Scientist: The target is arsenate reductase from Pseudomonadota: MQESPLSTKEKHILSCYGIKNCDTMKKAMNWLTENGFAYEFIDYKKAGVAEANLPDWSARAGWEKLLNTRGLMWKKLTDEERSAVDQSKALRLMAQYPSLIKRPVLDTGSKLLVGFSPETYAAELK

The starting nanobody is: EVQVVESGGGLVQPGGSLRLSCAASGFTSSEGIFWMGWYRQAPGNQHERVAIIFDDGVTGYPDSVKGRFTISRDNAKNTGYLQMNSLKSEDTAVYYCATVLRRSGRIFKLYWGQGTQVTVSS

A model of the two together, with the target as the first chain:
């Protein structure tokens, strides 16, 4: 099986995907540190990261959970871009505009958590 | 089994052109290429996406190659192409094709090629 040239996965370290300079990301990463979890931050706006992971993320969490329709990037889309969204279209939009991906996306190896709440992280990680 | 194979790399002088091909095979007529992207990596550098094309024909390029590189696809041949014009020494890298296939209904899978070397040198 051929590994992606873009893969940097480590199974005993959590992968925390998102964007820099975001309050939600800071809260999630602080929570992980305060609760003793090792993690690597991965900026999914960097070239290729979103495209390489979106098929797997959609299979594991569902495109509806991944797509951020409440943020600024969604509001900047055209009416045509926002209409009749299904899985295929959502994946295309998130690959074109990674800011449309809800953050963080936390990959524990066995679970994929989308969005941050201390309650959800405590329930799923502990 | 699904295979993605790049070809067309080589040695070219600055200002020259190359056309890379990305051939996808090993899937049924009910499956199809959802999107295809070209990525490159030079030694010591991070990966860079240089082109992407979706099944609806929308394309994307970073500023570093915009106007010089053109991605296209031939759905009948399950092949994508990267036309690279006005090549510069900075374009020297291994170029990888990534192809996302729709395997059935809601199932998508990502496949990578092995890479093809492009060297721009006088």
């Amino acid at each position: 099986m051929q590994e992606s040239p873009l893969s940097t996965k480590e199974k005993h370290i959590l992968s925390c995907y998102g964007i820099k300079n975001c309050d939600t990301m800071k809260k999630a990463m602080n929570w992980l540190t305060e609760n003793g979890f090792a993690y690597e931050f991965i900026d999914y706006k960097k070239a290729g990261v979103a495209e390489a992971n979106l098929p797997d993320w959609s299979a594991r969490a569902g495109w509806e959970k991944l797509l951020n329709t409440r943020g600024l990037m969604w509001k900047k889309l055209t009416d045509e871009e926002r209409s009749a969204v299904d899985q295929s279209k959502a994946l295309r939009l998130m690959a074109q505009y990674p800011s449309l991906i809800k953050r963080p996306v936390l990959d524990t190896g066995s679970k994929l958590l989308v969005g941050f709440s201390p309650e959800t992280y405590a329930a799923e990680l502990k | 089994e699904v295979q993605v194979v790049e070809s067309g790399g080589g040695l070219v002088q600055p200002g020259g052109s190359l056309r890379l091909s990305c051939a996808a095979s090993g899937f049924t007529s009910s499956e199809g290429i959802f999107w295809m992207g070209w990525y490159r990596q030079a030694p010591g550098n991070q990966h860079e996406r240089v082109a992407i094309i979706f099944d609806d024909g929308v394309t994307g390029y970073p500023d570093s190659v915009k106007g010089r590189f053109t991605i296209s696809r031939d759905n009948a041949k399950n092949t994508g192409y990267l036309q690279m014009n006005s090549l510069k020494s900075e374009d020297t890298a291994v170029y990888y094709c990534a192809t996302v296939l729709r395997r059935s209904g809601r199932i998508f899978k990502l496949y990578w090629g092995q890479g093809t070397q492009v060297t721009v040198s006088s």

All structures and outcomes here are computed predictions, not measurements.

What does F to P at position 108 of the binder do?

Colleague: F108, in CDR3, rests on target Q87 and L91. The change is expected to make little difference, so the start remains our reference. Proline meets target D56 in a shifted pose, where gains at binder Y39 and L110 may offset the packing that binder F34 loses.

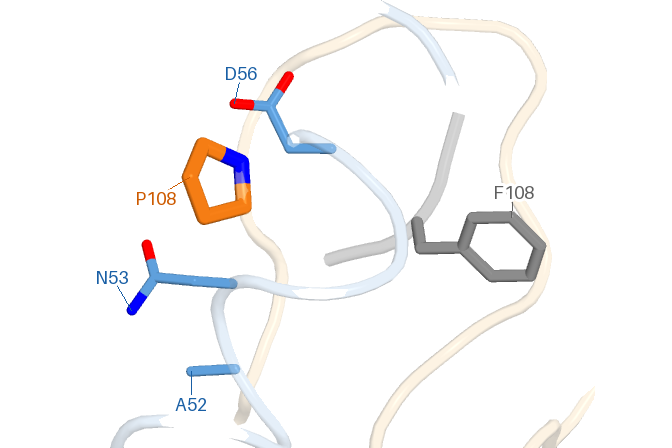
F to P at position 108, old side chain gray and new orange, with target A52, N53 and D56 in blue. The close-ups each come from a single predicted structure, whose polar contacts are dashed; only those that persist from model to model count as bonds in the text.

Scientist: And F to E at position 54, in CDR2?

Colleague: F54 lies against target R92, A95 and Q96. This is expected to hurt badly. No reliable pose emerges, suggesting that a carboxylate cannot replace the ring's packing, even beside an arginine.

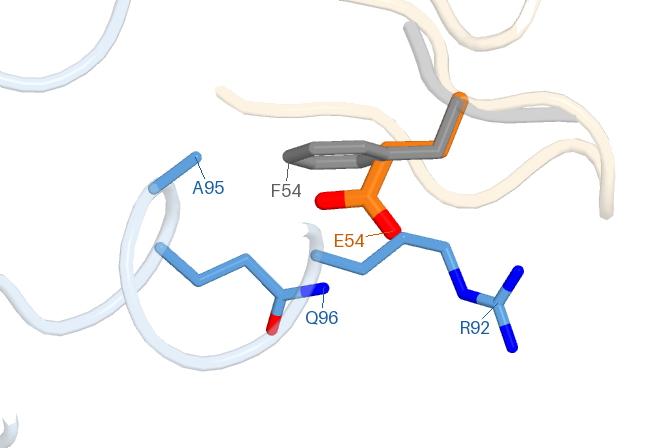
F to E at position 54, with target R92, A95 and Q96.

Scientist: What about D to K at position 56 of the same loop?

Colleague: Binder D56 forms a salt bridge with target R92. By the model, the variant is far less likely to bind. It has no dependable placement, perhaps because lysine repels that arginine.

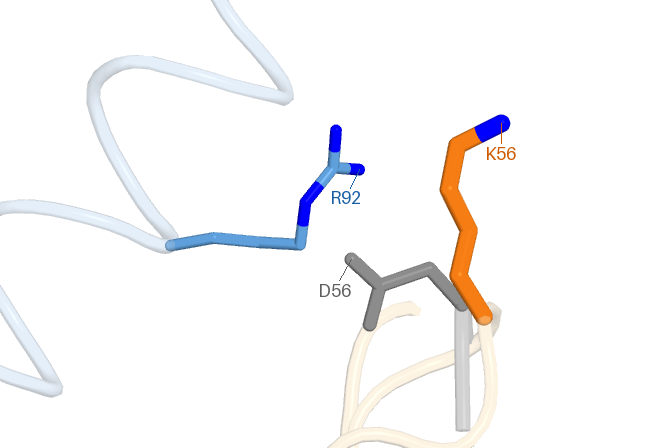
D to K at position 56, with target R92.

Scientist: Next door, D to W at position 55?

Colleague: D55 also pairs with target R92. The change is expected to hurt. Tryptophan reaches target S88, but that probably cannot repay the lost salt bridge and binder F34's lost contact with R92.

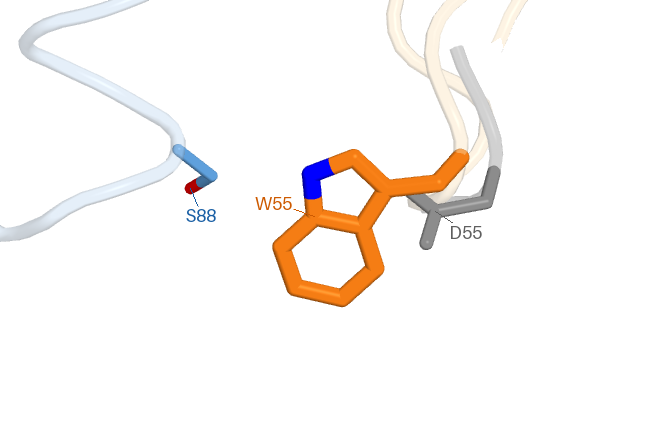
D to W at position 55, with target S88.

Scientist: How does F to T at position 34 fare?

Colleague: This CDR1 ring sits on target S88, L91 and R92, along a helix. Binding becomes much less likely, by the model. The pose is uncertain, and threonine may be too small to cover that patch.

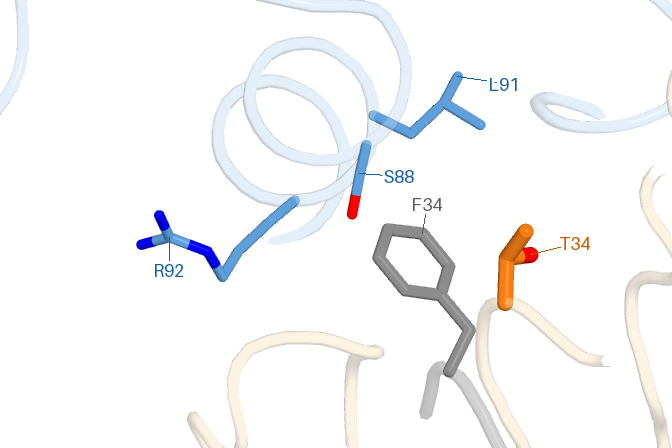
F to T at position 34, with target S88, L91 and R92.

Scientist: And F to N at position 34?

Colleague: The same contacts are at stake, and this step is expected to hurt greatly. Again no clear pose forms. A polar amide is presumably a poor partner for target L91.

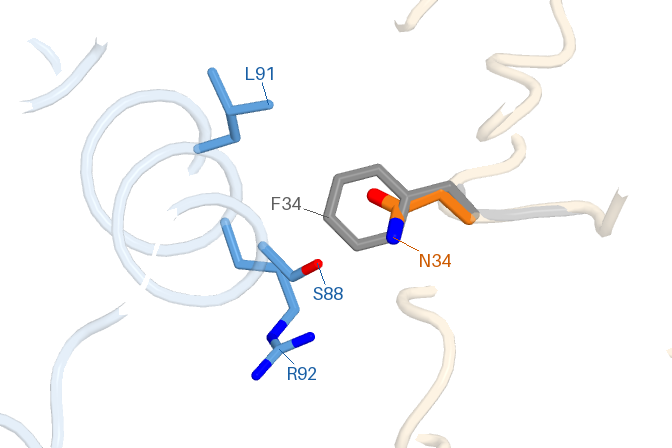
F to N at position 34, with target S88, L91 and R92.

Scientist: What of W to Y at position 35, also in CDR1?

Colleague: W35 spans target E51, L91 and A95. The model makes the variant far less likely to bind and cannot place it reliably. Tyrosine is aromatic too, but bridging these residues may take the larger indole.

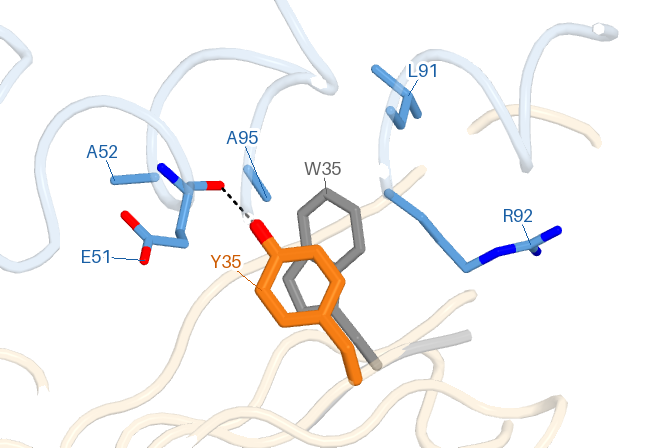
W to Y at position 35, with target E51, A52, L91, R92 and A95.

Scientist: Suppose the change is F to L at position 34?

Colleague: It replaces the ring on target S88, L91 and R92, and is expected to help, so this becomes the reference. Leucine keeps S88 and L91 but not R92, while binder Y39 and R49 lose packing on target G48 and E51. Those losses don't explain the gain, though the threonine and asparagine results suggest the site needs hydrophobic bulk.

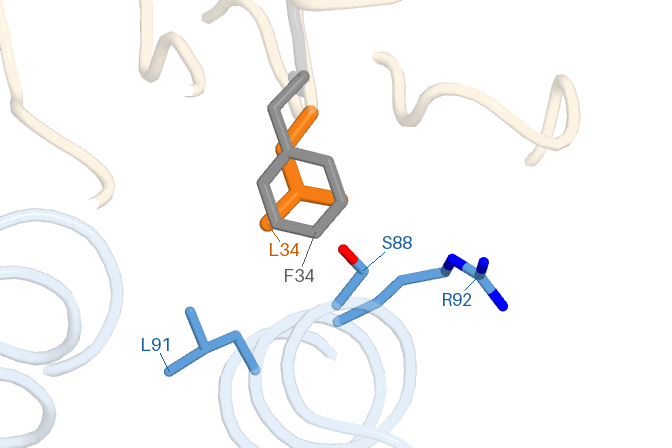
F to L at position 34, with target S88, L91 and R92.

Scientist: With L34 in place, what about F to H at position 54?

Colleague: F54 still covers target R92, A95 and Q96. Histidine is expected to hurt severely. No trustworthy pose results, so a smaller, more polar ring seems insufficient.

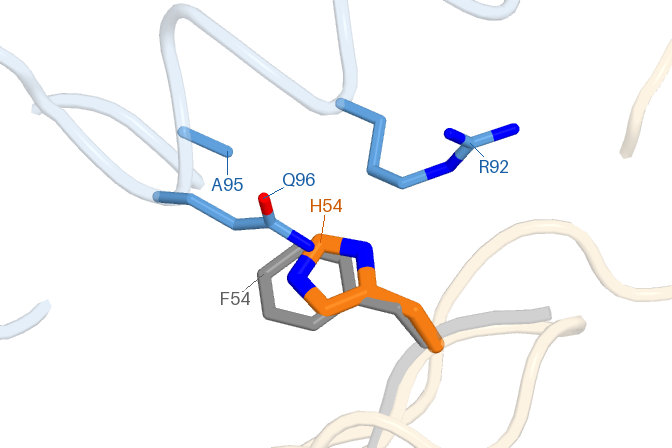
F to H at position 54, with target R92, A95 and Q96.

Scientist: And D to K at position 55?

Colleague: That removes a salt bridge to target R92, leaving the design much less likely to bind, by the model. Lysine finds no lasting partner, and the pose shifts, taking binder L34 from target S88 and L91 to P55. Charge repulsion could explain why this costs more than tryptophan does.

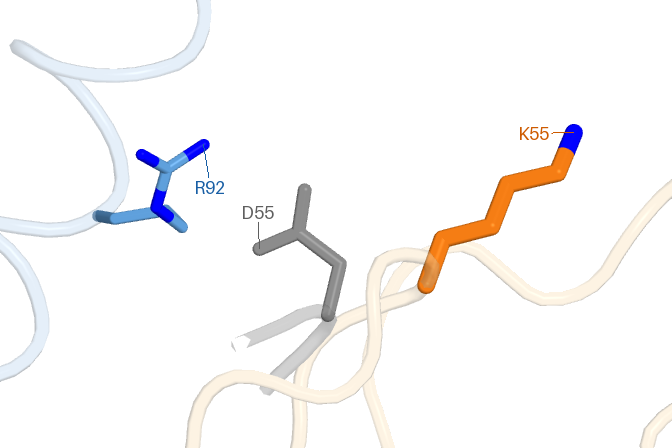
D to K at position 55, with target R92.

Scientist: What does F to P at position 108 do on this reference?

Colleague: Here F108 touches target Q87, S88 and L91. The change is expected to help, and it joins L34 in the reference. Proline settles on target P55 as the pose shifts. Binder Y39 gains target A47 and G48, and binder R49 hydrogen-bonds to the backbone of target A95, although L34 leaves S88 and L91. Only position 34 differs from the first step, so proline's benefit appears to depend on it.

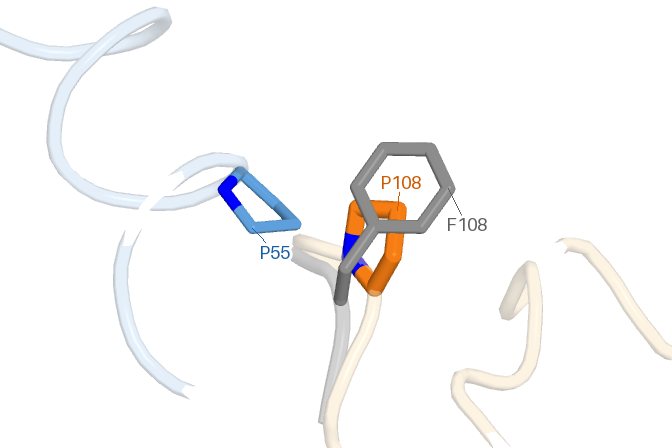
F to P at position 108, with target P55.

Scientist: How about V to P at position 58, in CDR2?

Colleague: V58 only grazes target Q96. By the model, this variant is far less likely to bind. Proline holds no contact, the pose moves, and binder D56 loses its salt bridge to target R92. Proline's constrained backbone may distort the loop.

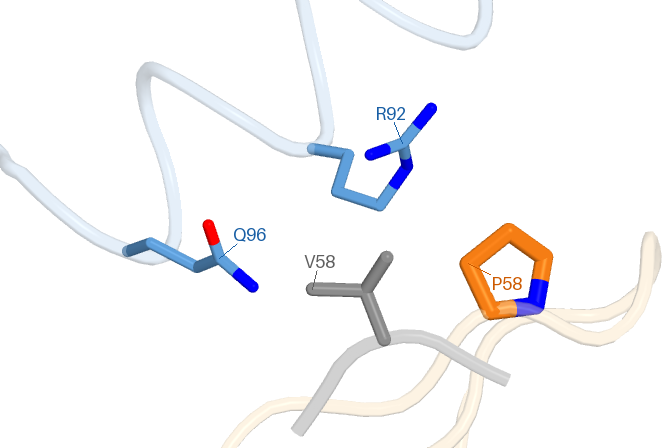
V to P at position 58, with target R92 and Q96.

Scientist: And R to G at position 106, in CDR3?

Colleague: R106 has no consistent target partner in this reference. The step is expected to hurt a great deal. Glycine has none either, yet the binder sits differently. Local contacts don't explain this; extra loop flexibility might.

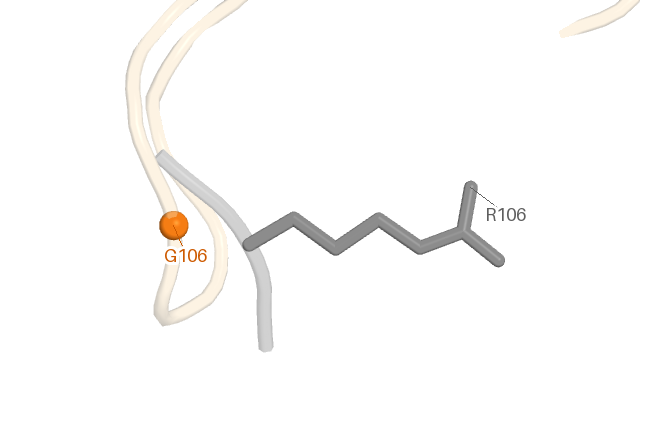
R to G at position 106, with no target residue near enough to draw.

Scientist: What follows from I to K at position 52?

Colleague: This CDR2 residue brushes target E51. Binding is much less likely, by the model, and no pose is convincing. Despite the nearby acid, lysine may be hard to accommodate in a nonpolar residue's place.

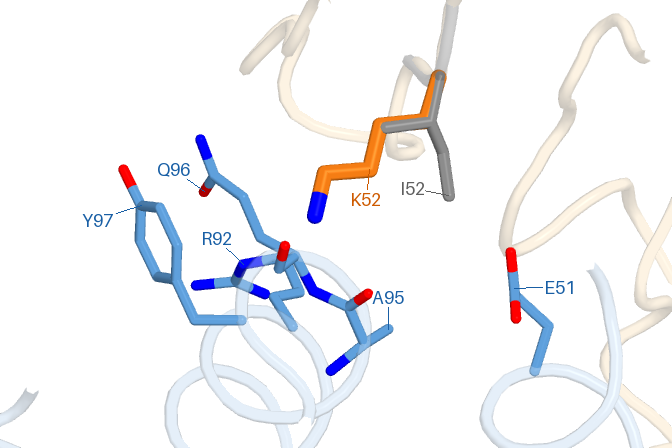
I to K at position 52, with target E51, R92, A95, Q96 and Y97.

Scientist: And F to T at position 54?

Colleague: Taking the ring off target R92, A95 and Q96 is expected to hurt heavily. The placement becomes uncertain, probably because threonine is too short to cover that surface.

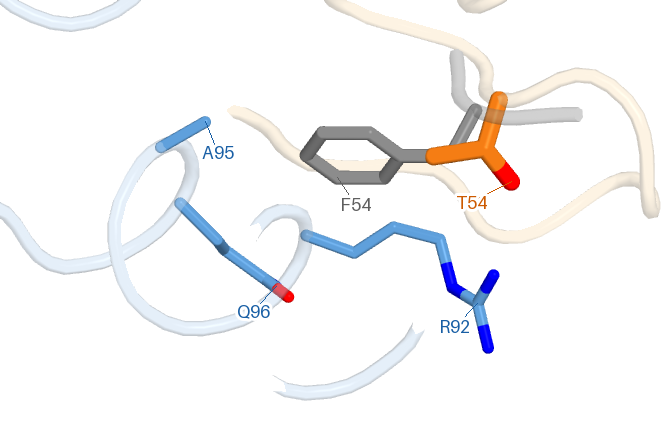
F to T at position 54, with target R92, A95 and Q96.

Scientist: What about R to V at position 102, in CDR3?

Colleague: R102 makes no stable target contact in the reference. The variant is more likely to bind, by the model, and is carried forward. Valine only skims target Q87 and S88, but the pose shifts: binder L34 regains target S88 and L91, and binder W35 trades target R92 for P55. The benefit may come from that reseating.

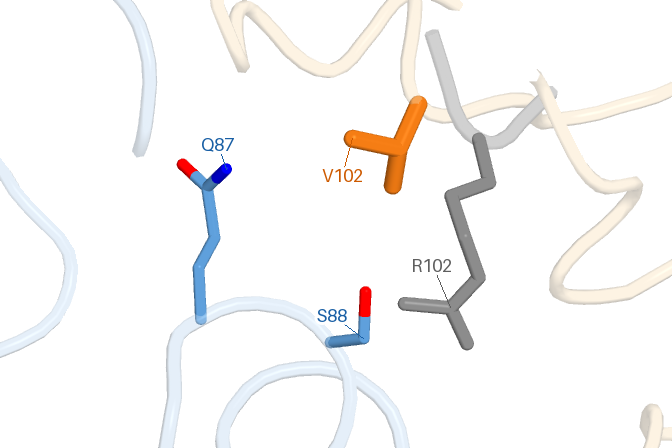
R to V at position 102, with target Q87 and S88.

Scientist: How does F to N at position 54 do?

Colleague: F54 remains against target R92, A95 and Q96. Asparagine is expected to hurt sharply. As with glutamate, histidine and threonine, no reliable pose appears, pointing to a need for a large nonpolar face.

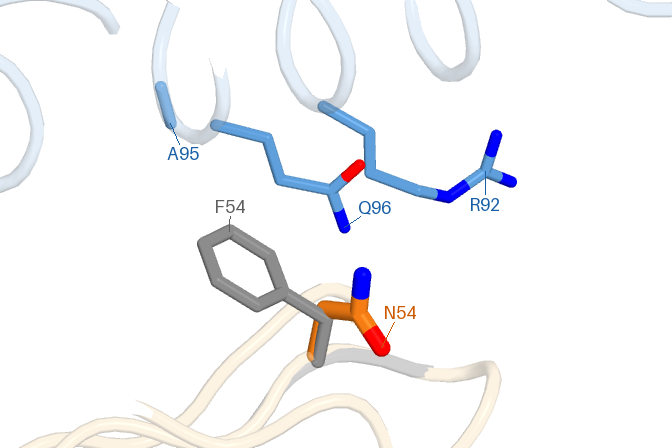
F to N at position 54, with target R92, A95 and Q96.

Scientist: And R to G at position 106, now with V102?

Colleague: R106 now makes a backbone hydrogen bond to target Q87. By the model, binding is about equally likely, and the reference stands. Glycine keeps that bond, which may be why the side chain is dispensable in this pose.

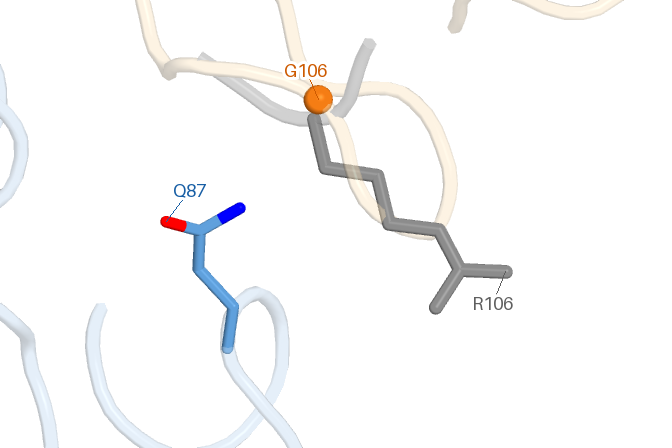
R to G at position 106, with target Q87.

Scientist: Which design comes out best?

Colleague: The one carrying L34, V102 and P108, which by the model is far more likely to bind than the start: EVQVVESGGGLVQPGGSLRLSCAASGFTSSEGILWMGWYRQAPGNQHERVAIIFDDGVTGYPDSVKGRFTISRDNAKNTGYLQMNSLKSEDTAVYYCATVLVRSGRIPKLYWGQGTQVTVSS

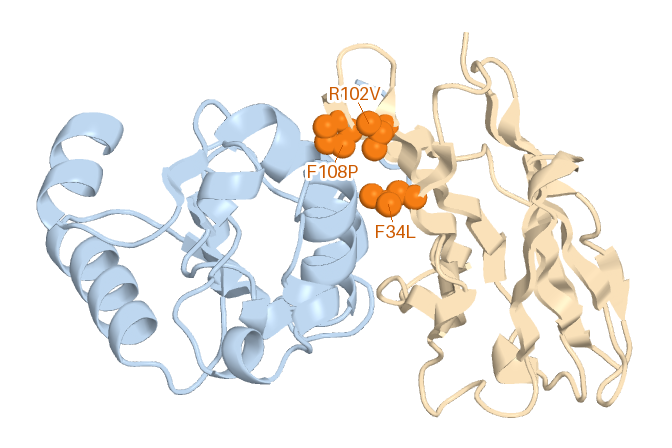
The final complex, target pale blue and binder pale orange, with side chains that differ from the start as orange spheres.

Scientist: So what does this target want from a binder?

Colleague: The predictions favor hydrophobic cover for its helices: binder L34 on target S88 and L91, the broad W35 across E51, P55, L91 and A95, and F54 on R92, A95 and Q96. They also favor acids beside target R92, where binder D55 forms a salt bridge and binder D56 packs while hydrogen-bonding to target Q96. Framework residues, untested here, add contacts around target P5, L6 and G48.

In the binder's CDR3, compact P108 and V102 are preferred, though changes in this loop can depend on the rest of the design. The predictions argue against small or polar residues at binder positions 34 and 54, tyrosine at 35, lysine at 52, 55 or 56, tryptophan at 55, and proline at 58.